# Tuning a minibinder against a bacterial protein domain

The target is a bacterial S-adenosyl-L-methionine hydroxide adenosyltransferase C-terminal domain-containing protein.

Target sequence: MHWSSVREAHGAVAGTVLHVDRFGNLVTSIRAEAFESFGAVSVRLAGRALPFVGTYGDLTPGQAGALVGGSGRLEIAVREGSAAARLRARRGTPVVVSRSSPVRRVRRRP

Starting binder sequence: STPQEYAVMTALLIVLFEEIIEDPKMPKSEMRKRYKEIVREYRKMYRAGELSPKAVRALRSLMRQVRRKINA

Backbone model:
Amino acid sequence: MHWSSVREAHGAVAGTVLHVDRFGNLVTSIRAEAFESFGAVSVRLAGRALPFVGTYGDLTPGQAGALVGGSGRLEIAVREGSAAARLRARRGTPVVVSRSSPVRRVRRRP
Amino acid sequence: STPQEYAVMTALLIVLFEEIIEDPKMPKSEMRKRYKEIVREYRKMYRAGELSPKAVRALRSLMRQVRRKINA
């Protein structure tokens, strides 16, 4: 009808971009409540990994990231830019939030 | 179900397989348990015609990677 279903399994929740706001941010169907119990999270937009941050100010200029916006939903933003344009994303683009694993940090060690 | 719902579920299945592949500490019993559950969902979608050819290829490739890790 209006929203894509949100699906959960094994400490992951999936949803979709609902709309692009006037700043170019992506507002998703995933409510903060769906992942608040996860602790640290990993976010993927159409398979692209994004950092999860506390506020927009935690991003560096040009950096893309995910955060809980004023809507109470997961949002994706680019500091000083458009997330929609930068990430080529629009309404319907799939997004997944999963529990962050310490193993992933180990695999990325320098 | 809608095309958006299919895309969402496909993205979820991909992430779930990748979590098995990328976790060096996951016990093989847990890998097998998760693999079975993800494949069950894949089969439901496949049978219902809810997966694009590209999605099928991507998911089957991930299934092979998980099986290799389980059997290593």
């Amino acid at each position: 009808m209006h929203w894509s279903s949100v699906r959960e399994a094994h400490g992951a929740v999936a949803g979709t971009v609902l709309h692009v706001d006037r700043f170019g941010n992506l507002v998703t169907s995933i409510r903060a409540e769906a992942f608040e119990s996860f602790g640290a999270v990993s976010v993927r937009l159409a398979g692209r990994a994004l950092p999860f941050v506390g506020t927009y100010g935690d991003l560096t200029p040009g950096q893309a990231g995910a955060l809980v916006g004023g809507s109470g939903r997961l949002e994706i933003a680019v500091r000083e830019g458009s997330a929609a344009a930068r990430l080529r994303a629009r309404r319907g683009t799939p997004v997944v939030v999963s529990r962050s694993s310490p193993v992933r940090r180990v695999r990325r060690r320098p | 179900s809608t095309p958006q719902e299919y895309a969402v579920m496909t993205a979820l299945l991909i992430v779930l397989f990748e979590e098995i592949i990328e976790d060096p500490k996951m016990p093989k019993s847990e890998m097998r348990k998760r693999y079975k559950e993800i494949v069950r969902e894949y089969r439901k979608m496949y049978r219902a015609g809810e997966l694009s050819p590209k999605a099928v290829r991507a998911l089957r490739s991930l299934m092979r990677q998980v099986r290799r890790k389980i059997n290593a």

All structures and binding outcomes here come from computational predictions of the complex, and none has been measured.

## 1. A7Y+R34S

Binder A7, in the first helix, grazes target P94, while binder R34, in the second, rests against target H10. In the prediction, A7Y+R34S behaves as a compromised binder, and the starting sequence remains the working design. The variant cannot be placed reliably on the target. Tyrosine may crowd P94, or serine may be too short to reach H10, but the two effects cannot be separated.

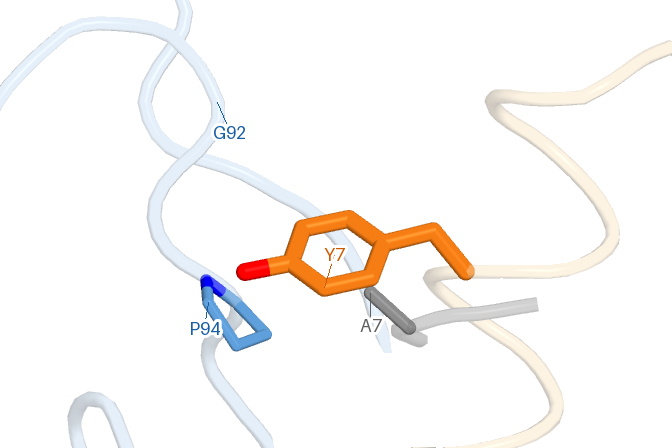
A7Y is shown near target G92 and P94, with the old side chain gray, the new one orange and target residues blue, as in all the close-ups. Each close-up shows one of several predicted models, with close polar atoms joined by dashes; a bond that most other predictions lack is treated as absent in the text.

## 2. A7P+L12F

Binder A7 lies at the edge of target P94, and binder L12 nestles against target R7 and A14. In silico, the A7P+L12F variant's affinity declines relative to the working design. No dependable pose emerges. Proline removes a backbone hydrogen bond from the helix and phenylalanine needs more room than leucine, so either could be responsible.

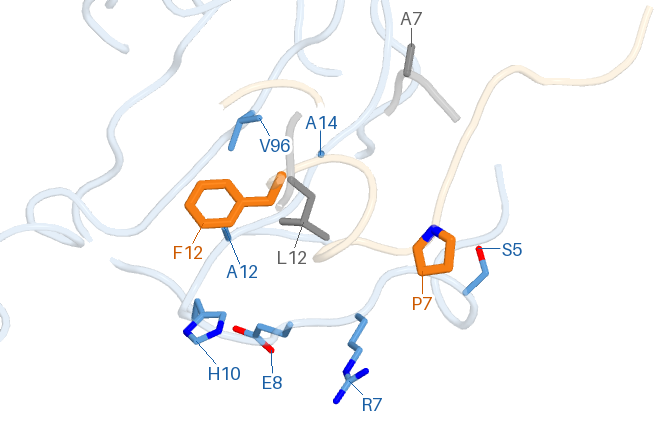
L12F and A7P are shown with nearby target residues, including R7, A12, A14 and V96.

## 3. P53R

Binder P53 sits in the third helix and makes no lasting contact with the target. Once P53R is made, the binder is expected to grip about as tightly as the working design, which stays unchanged. The pose shifts, but arginine finds no steady partner either, probably because this position lies away from the interface.

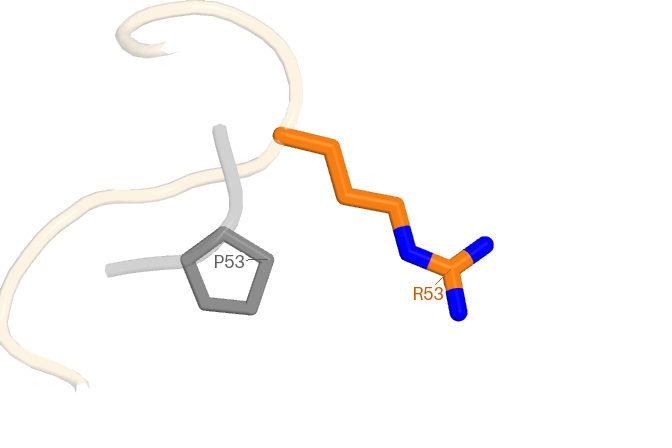
P53R is shown with no target residue close enough to draw.

## 4. E37R

Binder E37, in the second helix, forms a hydrogen bond with target H10. Variant E37R behaves as a weaker binder in the model and is dropped. Its placement is uncertain. Glutamate can accept a hydrogen bond from histidine, whereas arginine is a longer, positively charged donor that may suit this spot poorly.

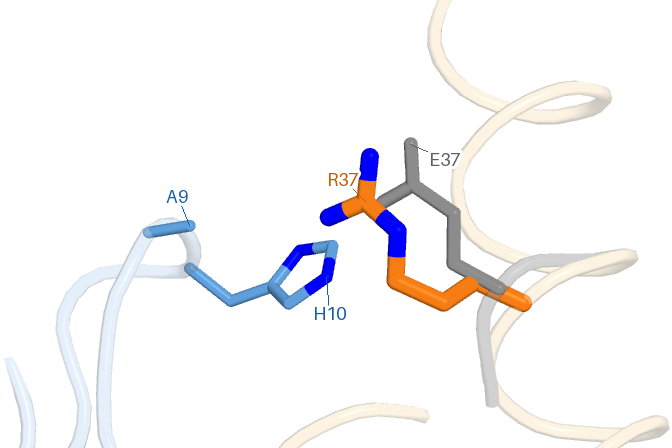
E37R is shown beside target A9 and H10.

## 5. E37Q

E37Q swaps the same hydrogen-bonding glutamate for its neutral amide counterpart. The variant's computed affinity is on par with the working design, which keeps E37. The pose shifts, and Q37 only brushes target H10. The hydrogen bond therefore looks dispensable, suggesting that arginine's problem is its bulk or positive charge.

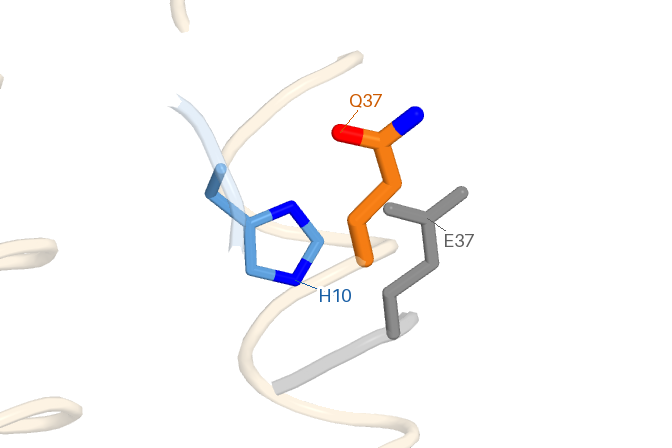
E37Q is shown beside target H10.

## 6. L12K

Binder L12 lies midway along the first helix, against target R7 and A14. With L12K, the binder is predicted to hold the target more loosely, so leucine stays. The model settles on no clear arrangement. Lysine would put a charge into a close-fitting contact next to a positive arginine, which is probably costly.

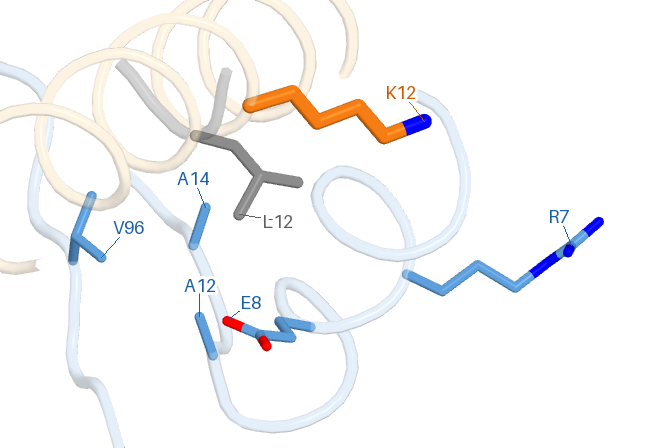
L12K is shown among target R7, E8, A12, A14 and V96.

## 7. D23I

Binder D23, in the loop after the first helix, leans on target V103. Variant D23I is modelled as a poorer binder and is set aside. Isoleucine might seem a natural partner for valine, yet no reliable pose results. Aspartate often stabilizes turns by hydrogen bonding to the backbone, so its loss may disturb the loop.

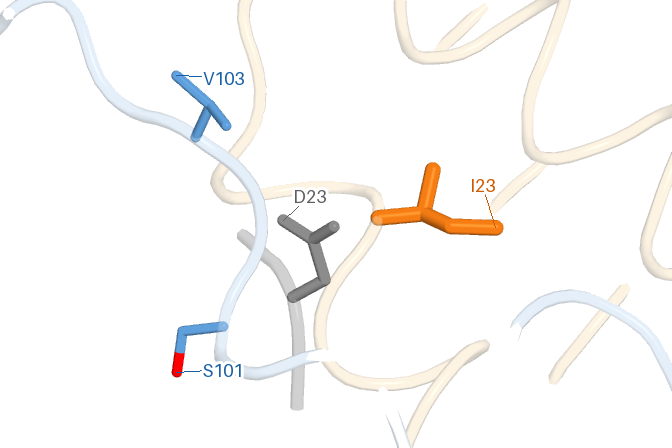
D23I is shown near target S101 and V103.

## 8. V15Y+D23E

Binder V15 meets target V96 in a hydrophobic contact, and binder D23 touches target V103. Predicted affinity for V15Y+D23E falls below that of the working design, and neither mutation is kept. The binder's position is again unresolved. Tyrosine may be too large for valine's place, although the longer loop side chain could also contribute.

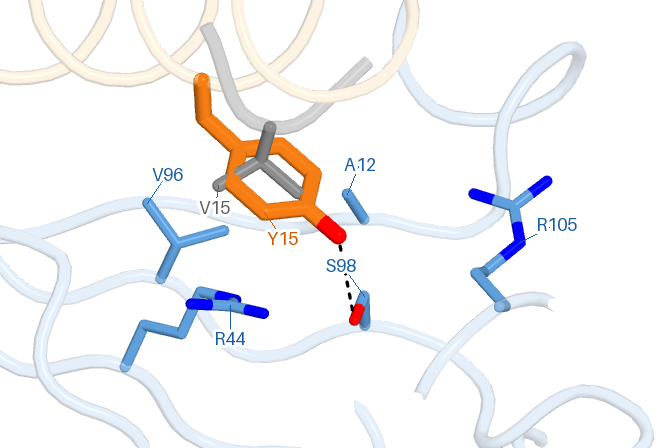
V15Y is shown among target A12, R44, V96, S98 and R105.

## 9. E19M

Binder E19, late in the first helix, makes a hydrogen bond with target S98. Once E19M is made, the binder is expected to grip far more tightly, and this variant becomes the working design. M19 lies against S98, while binder M9 loses its contact with target R7.

A partly buried glutamate must give up favorable interactions with water, and a hydrogen bond may not repay that cost. Methionine probably covers the same surface with a much smaller penalty.

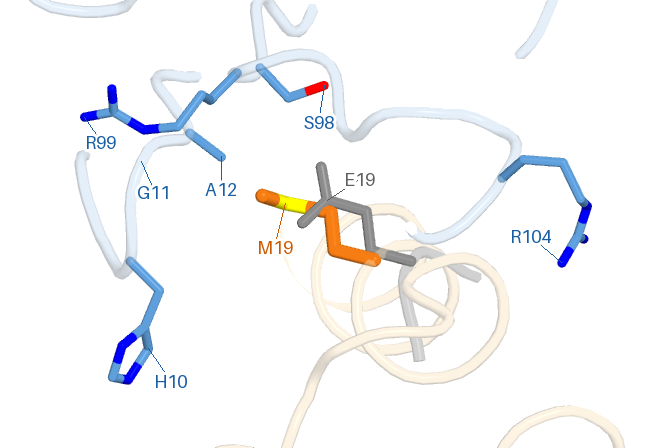
E19M is shown with surrounding target residues, including H10, A12, S98 and R99.

## 10. R34P

Binder R34 rests against target H10. Variant R34P behaves as a severely compromised binder in the prediction, so the working design still carries E19M alone. P34 has no steady target contact, and binder V8 also loses touch with target T16. Proline lacks arginine's reach and may bend the second helix, which could explain a change so far away.

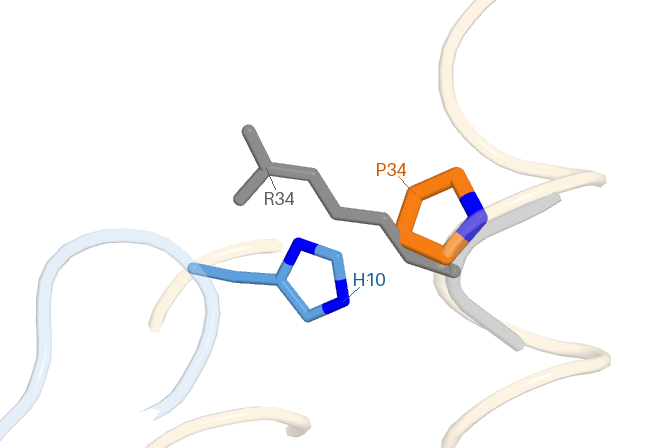
R34P is shown near target H10.

## 11. A11V+L16Q

In the binder's first helix, A11 sits against target P94 and L16 against target A9. In silico, the affinity of A11V+L16Q drops far below the working design's, and the pair is discarded. There is no trustworthy pose to inspect. Valine may overfill alanine's space, and glutamine brings a polar group to a nonpolar contact, but neither is tested alone.

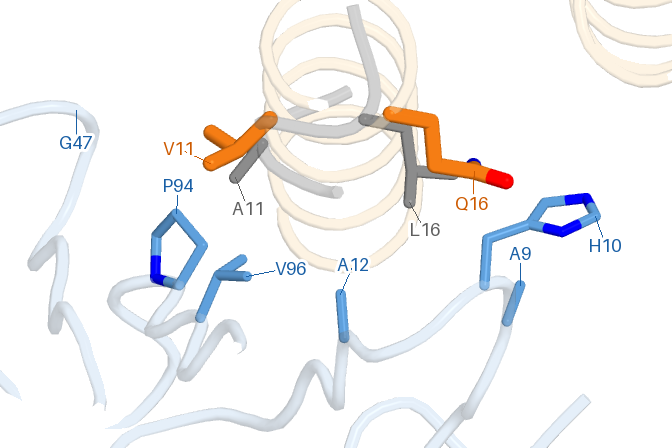
A11V and L16Q are shown with nearby target residues, including A9, H10, P94 and V96.

## 12. E5T+D23E

Binder E5 lies against target W3, and in the current working design binder D23 just skims target S101. With E5T+D23E, the predicted grip is much looser, so both mutations are left behind. E23 gains a hydrogen bond to S101, but T5 has no steady partner and binder V8 loses target T16. Threonine may be too short to reach the tryptophan, though the blame cannot be assigned. A new hydrogen bond evidently does not guarantee a better design.

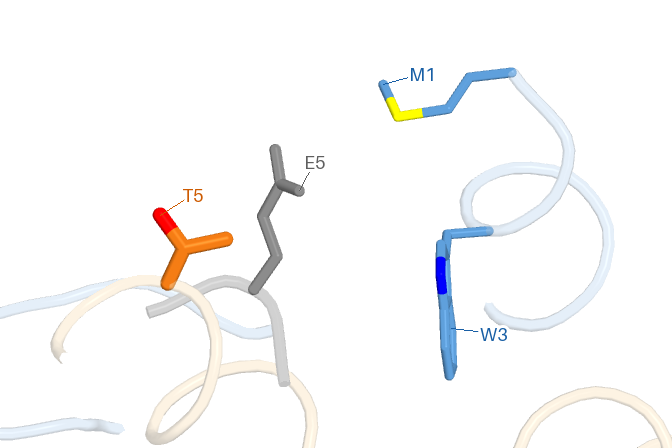
E5T is shown near target M1 and W3.

## 13. L12Q

Binder L12 now contacts target A12 as well as R7 and A14. Variant L12Q is modelled as a much weaker binder and is not kept. It has no well-defined pose. Glutamine is neutral, so charge alone is unlikely to explain the earlier lysine result. Both suggest that this site favors a nonpolar side chain.

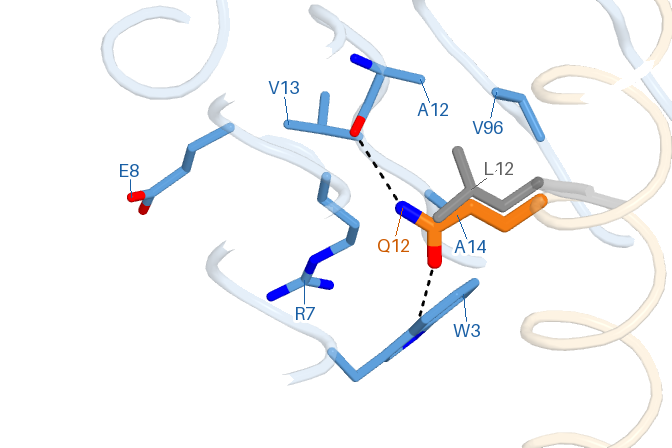
L12Q is shown with surrounding target residues, including R7, A12, A14 and V96.

## 14. E18P+R34Y

Binder E18 forms a salt bridge with target R44, and binder R34 contacts target H10. Computed affinity for E18P+R34Y declines sharply, leaving the working design as it is. The complex cannot be modelled with confidence. Proline would both remove the salt bridge and strain the first helix, so this result says little about tyrosine at position 34.

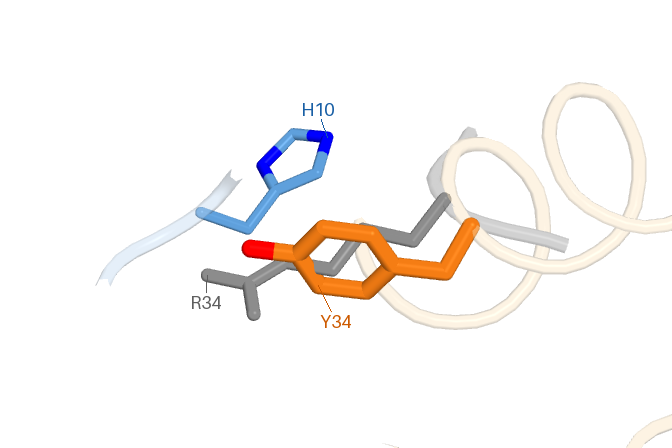
R34Y is shown near target H10, with the variant laid onto the earlier design's pose.

## 15. E5K

Binder E5, near the start of the first helix, touches target W3. Once E5K is made, the binder is expected to grip more loosely, and glutamate is retained. K5 places its positive charge close to target R7. Repulsion is the likely cause, since glutamate's charge would complement that arginine.

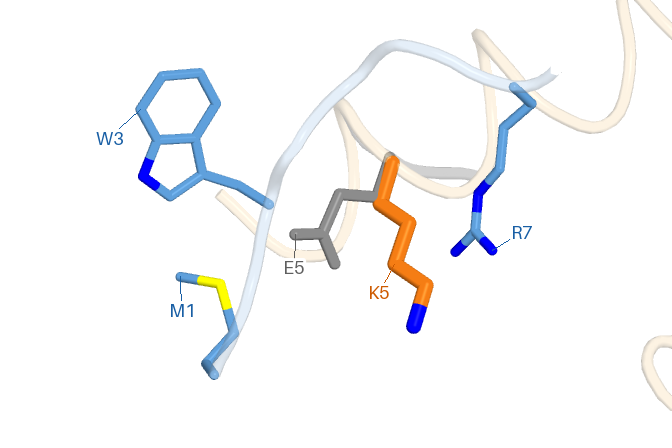
E5K is shown near target M1, W3 and R7.

## 16. V15I

Binder V15 fits against target V96. Variant V15I behaves as a far poorer binder in the prediction and is dropped. I15 still touches V96 and also reaches target R44, so the contacts alone do not explain the loss. The extra carbon may crowd R44, the partner of binder E18. A tight space would also fit the earlier result with tyrosine.

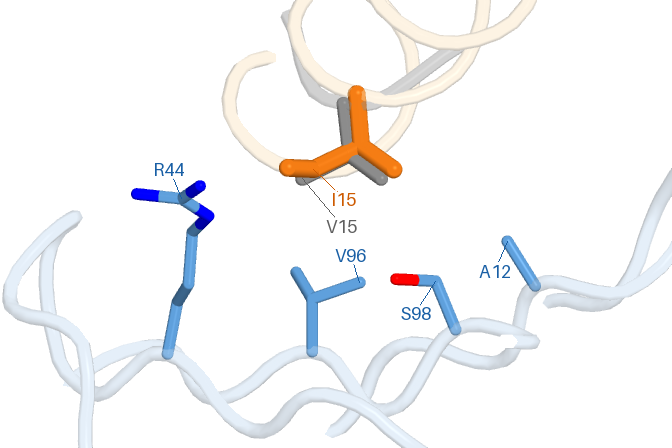
V15I is shown among target A12, R44, V96 and S98.

## 17. Y6Q+K25E

Neither binder Y6, in the first helix, nor binder K25, in the following loop, keeps a steady target contact. In silico, the affinity of Y6Q+K25E improves over the working design, and both mutations are carried forward. The new side chains make no steady contacts either, but binder A7 now settles against target P94. Q6 might let the helix sit differently, or E25 might suit the target's arginine-rich tail. The contacts establish neither explanation, and neither mutation can take the credit alone.

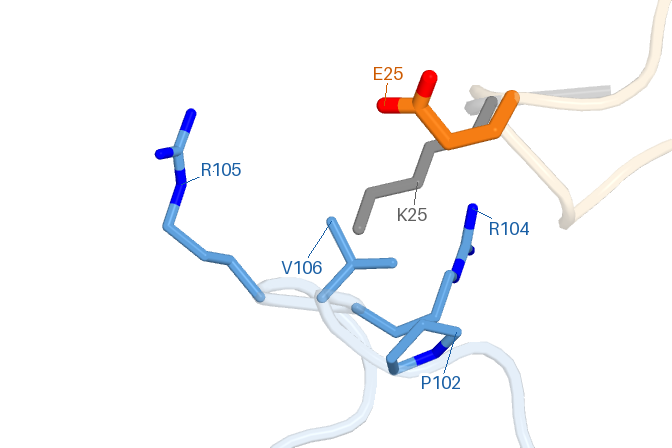
K25E is shown near target P102, R104, R105 and V106.

## The resulting design

The best design carries Y6Q+E19M+K25E. It has a confidently modelled interface, in which binder M9 again touches target R7, and is predicted to bind far better than the start.

Final binder sequence: STPQEQAVMTALLIVLFEMIIEDPEMPKSEMRKRYKEIVREYRKMYRAGELSPKAVRALRSLMRQVRRKINA

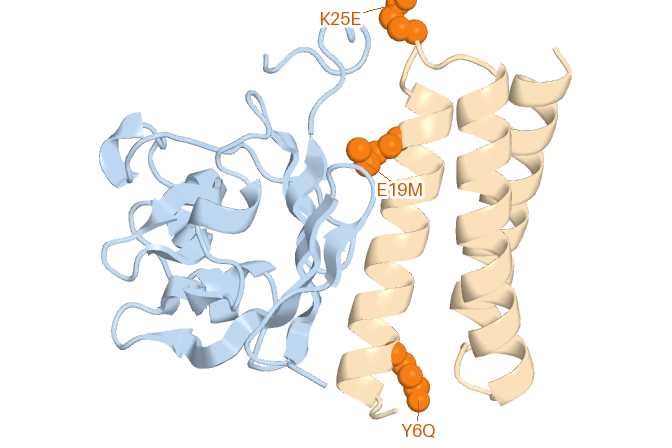
The whole final complex is shown with the target pale blue, the binder pale orange and the side chains that differ from the start as orange spheres.

## What this target wants from a binder

The predictions favor a helix that lays a closely fitted, mostly nonpolar face across the target's strands. Binder A7 and A11 meet target P94, binder V8 covers target A14 and G15, and binder L16 meets target A9. Position 12 favors leucine over polar side chains beside target R7, A12 and A14. Position 15 favors valine against target V96, with even isoleucine faring much worse. At position 19, methionine in place of glutamate against target S98 gives the largest predicted gain.

Polar residues border this face. Binder Q4 touches target G92, binder E5 rests on target W3, and binder E18 pairs with target R44. From the second helix, R34 and E37 engage target H10, and glutamine serves about as well at position 37. Aspartate remains the preferred residue at loop position 23, and Q6 with E25 is favored as a pair.

The predictions argue against positive charge at binder positions 5, 12 and 37, extra bulk at position 15, and proline within the contacting helices.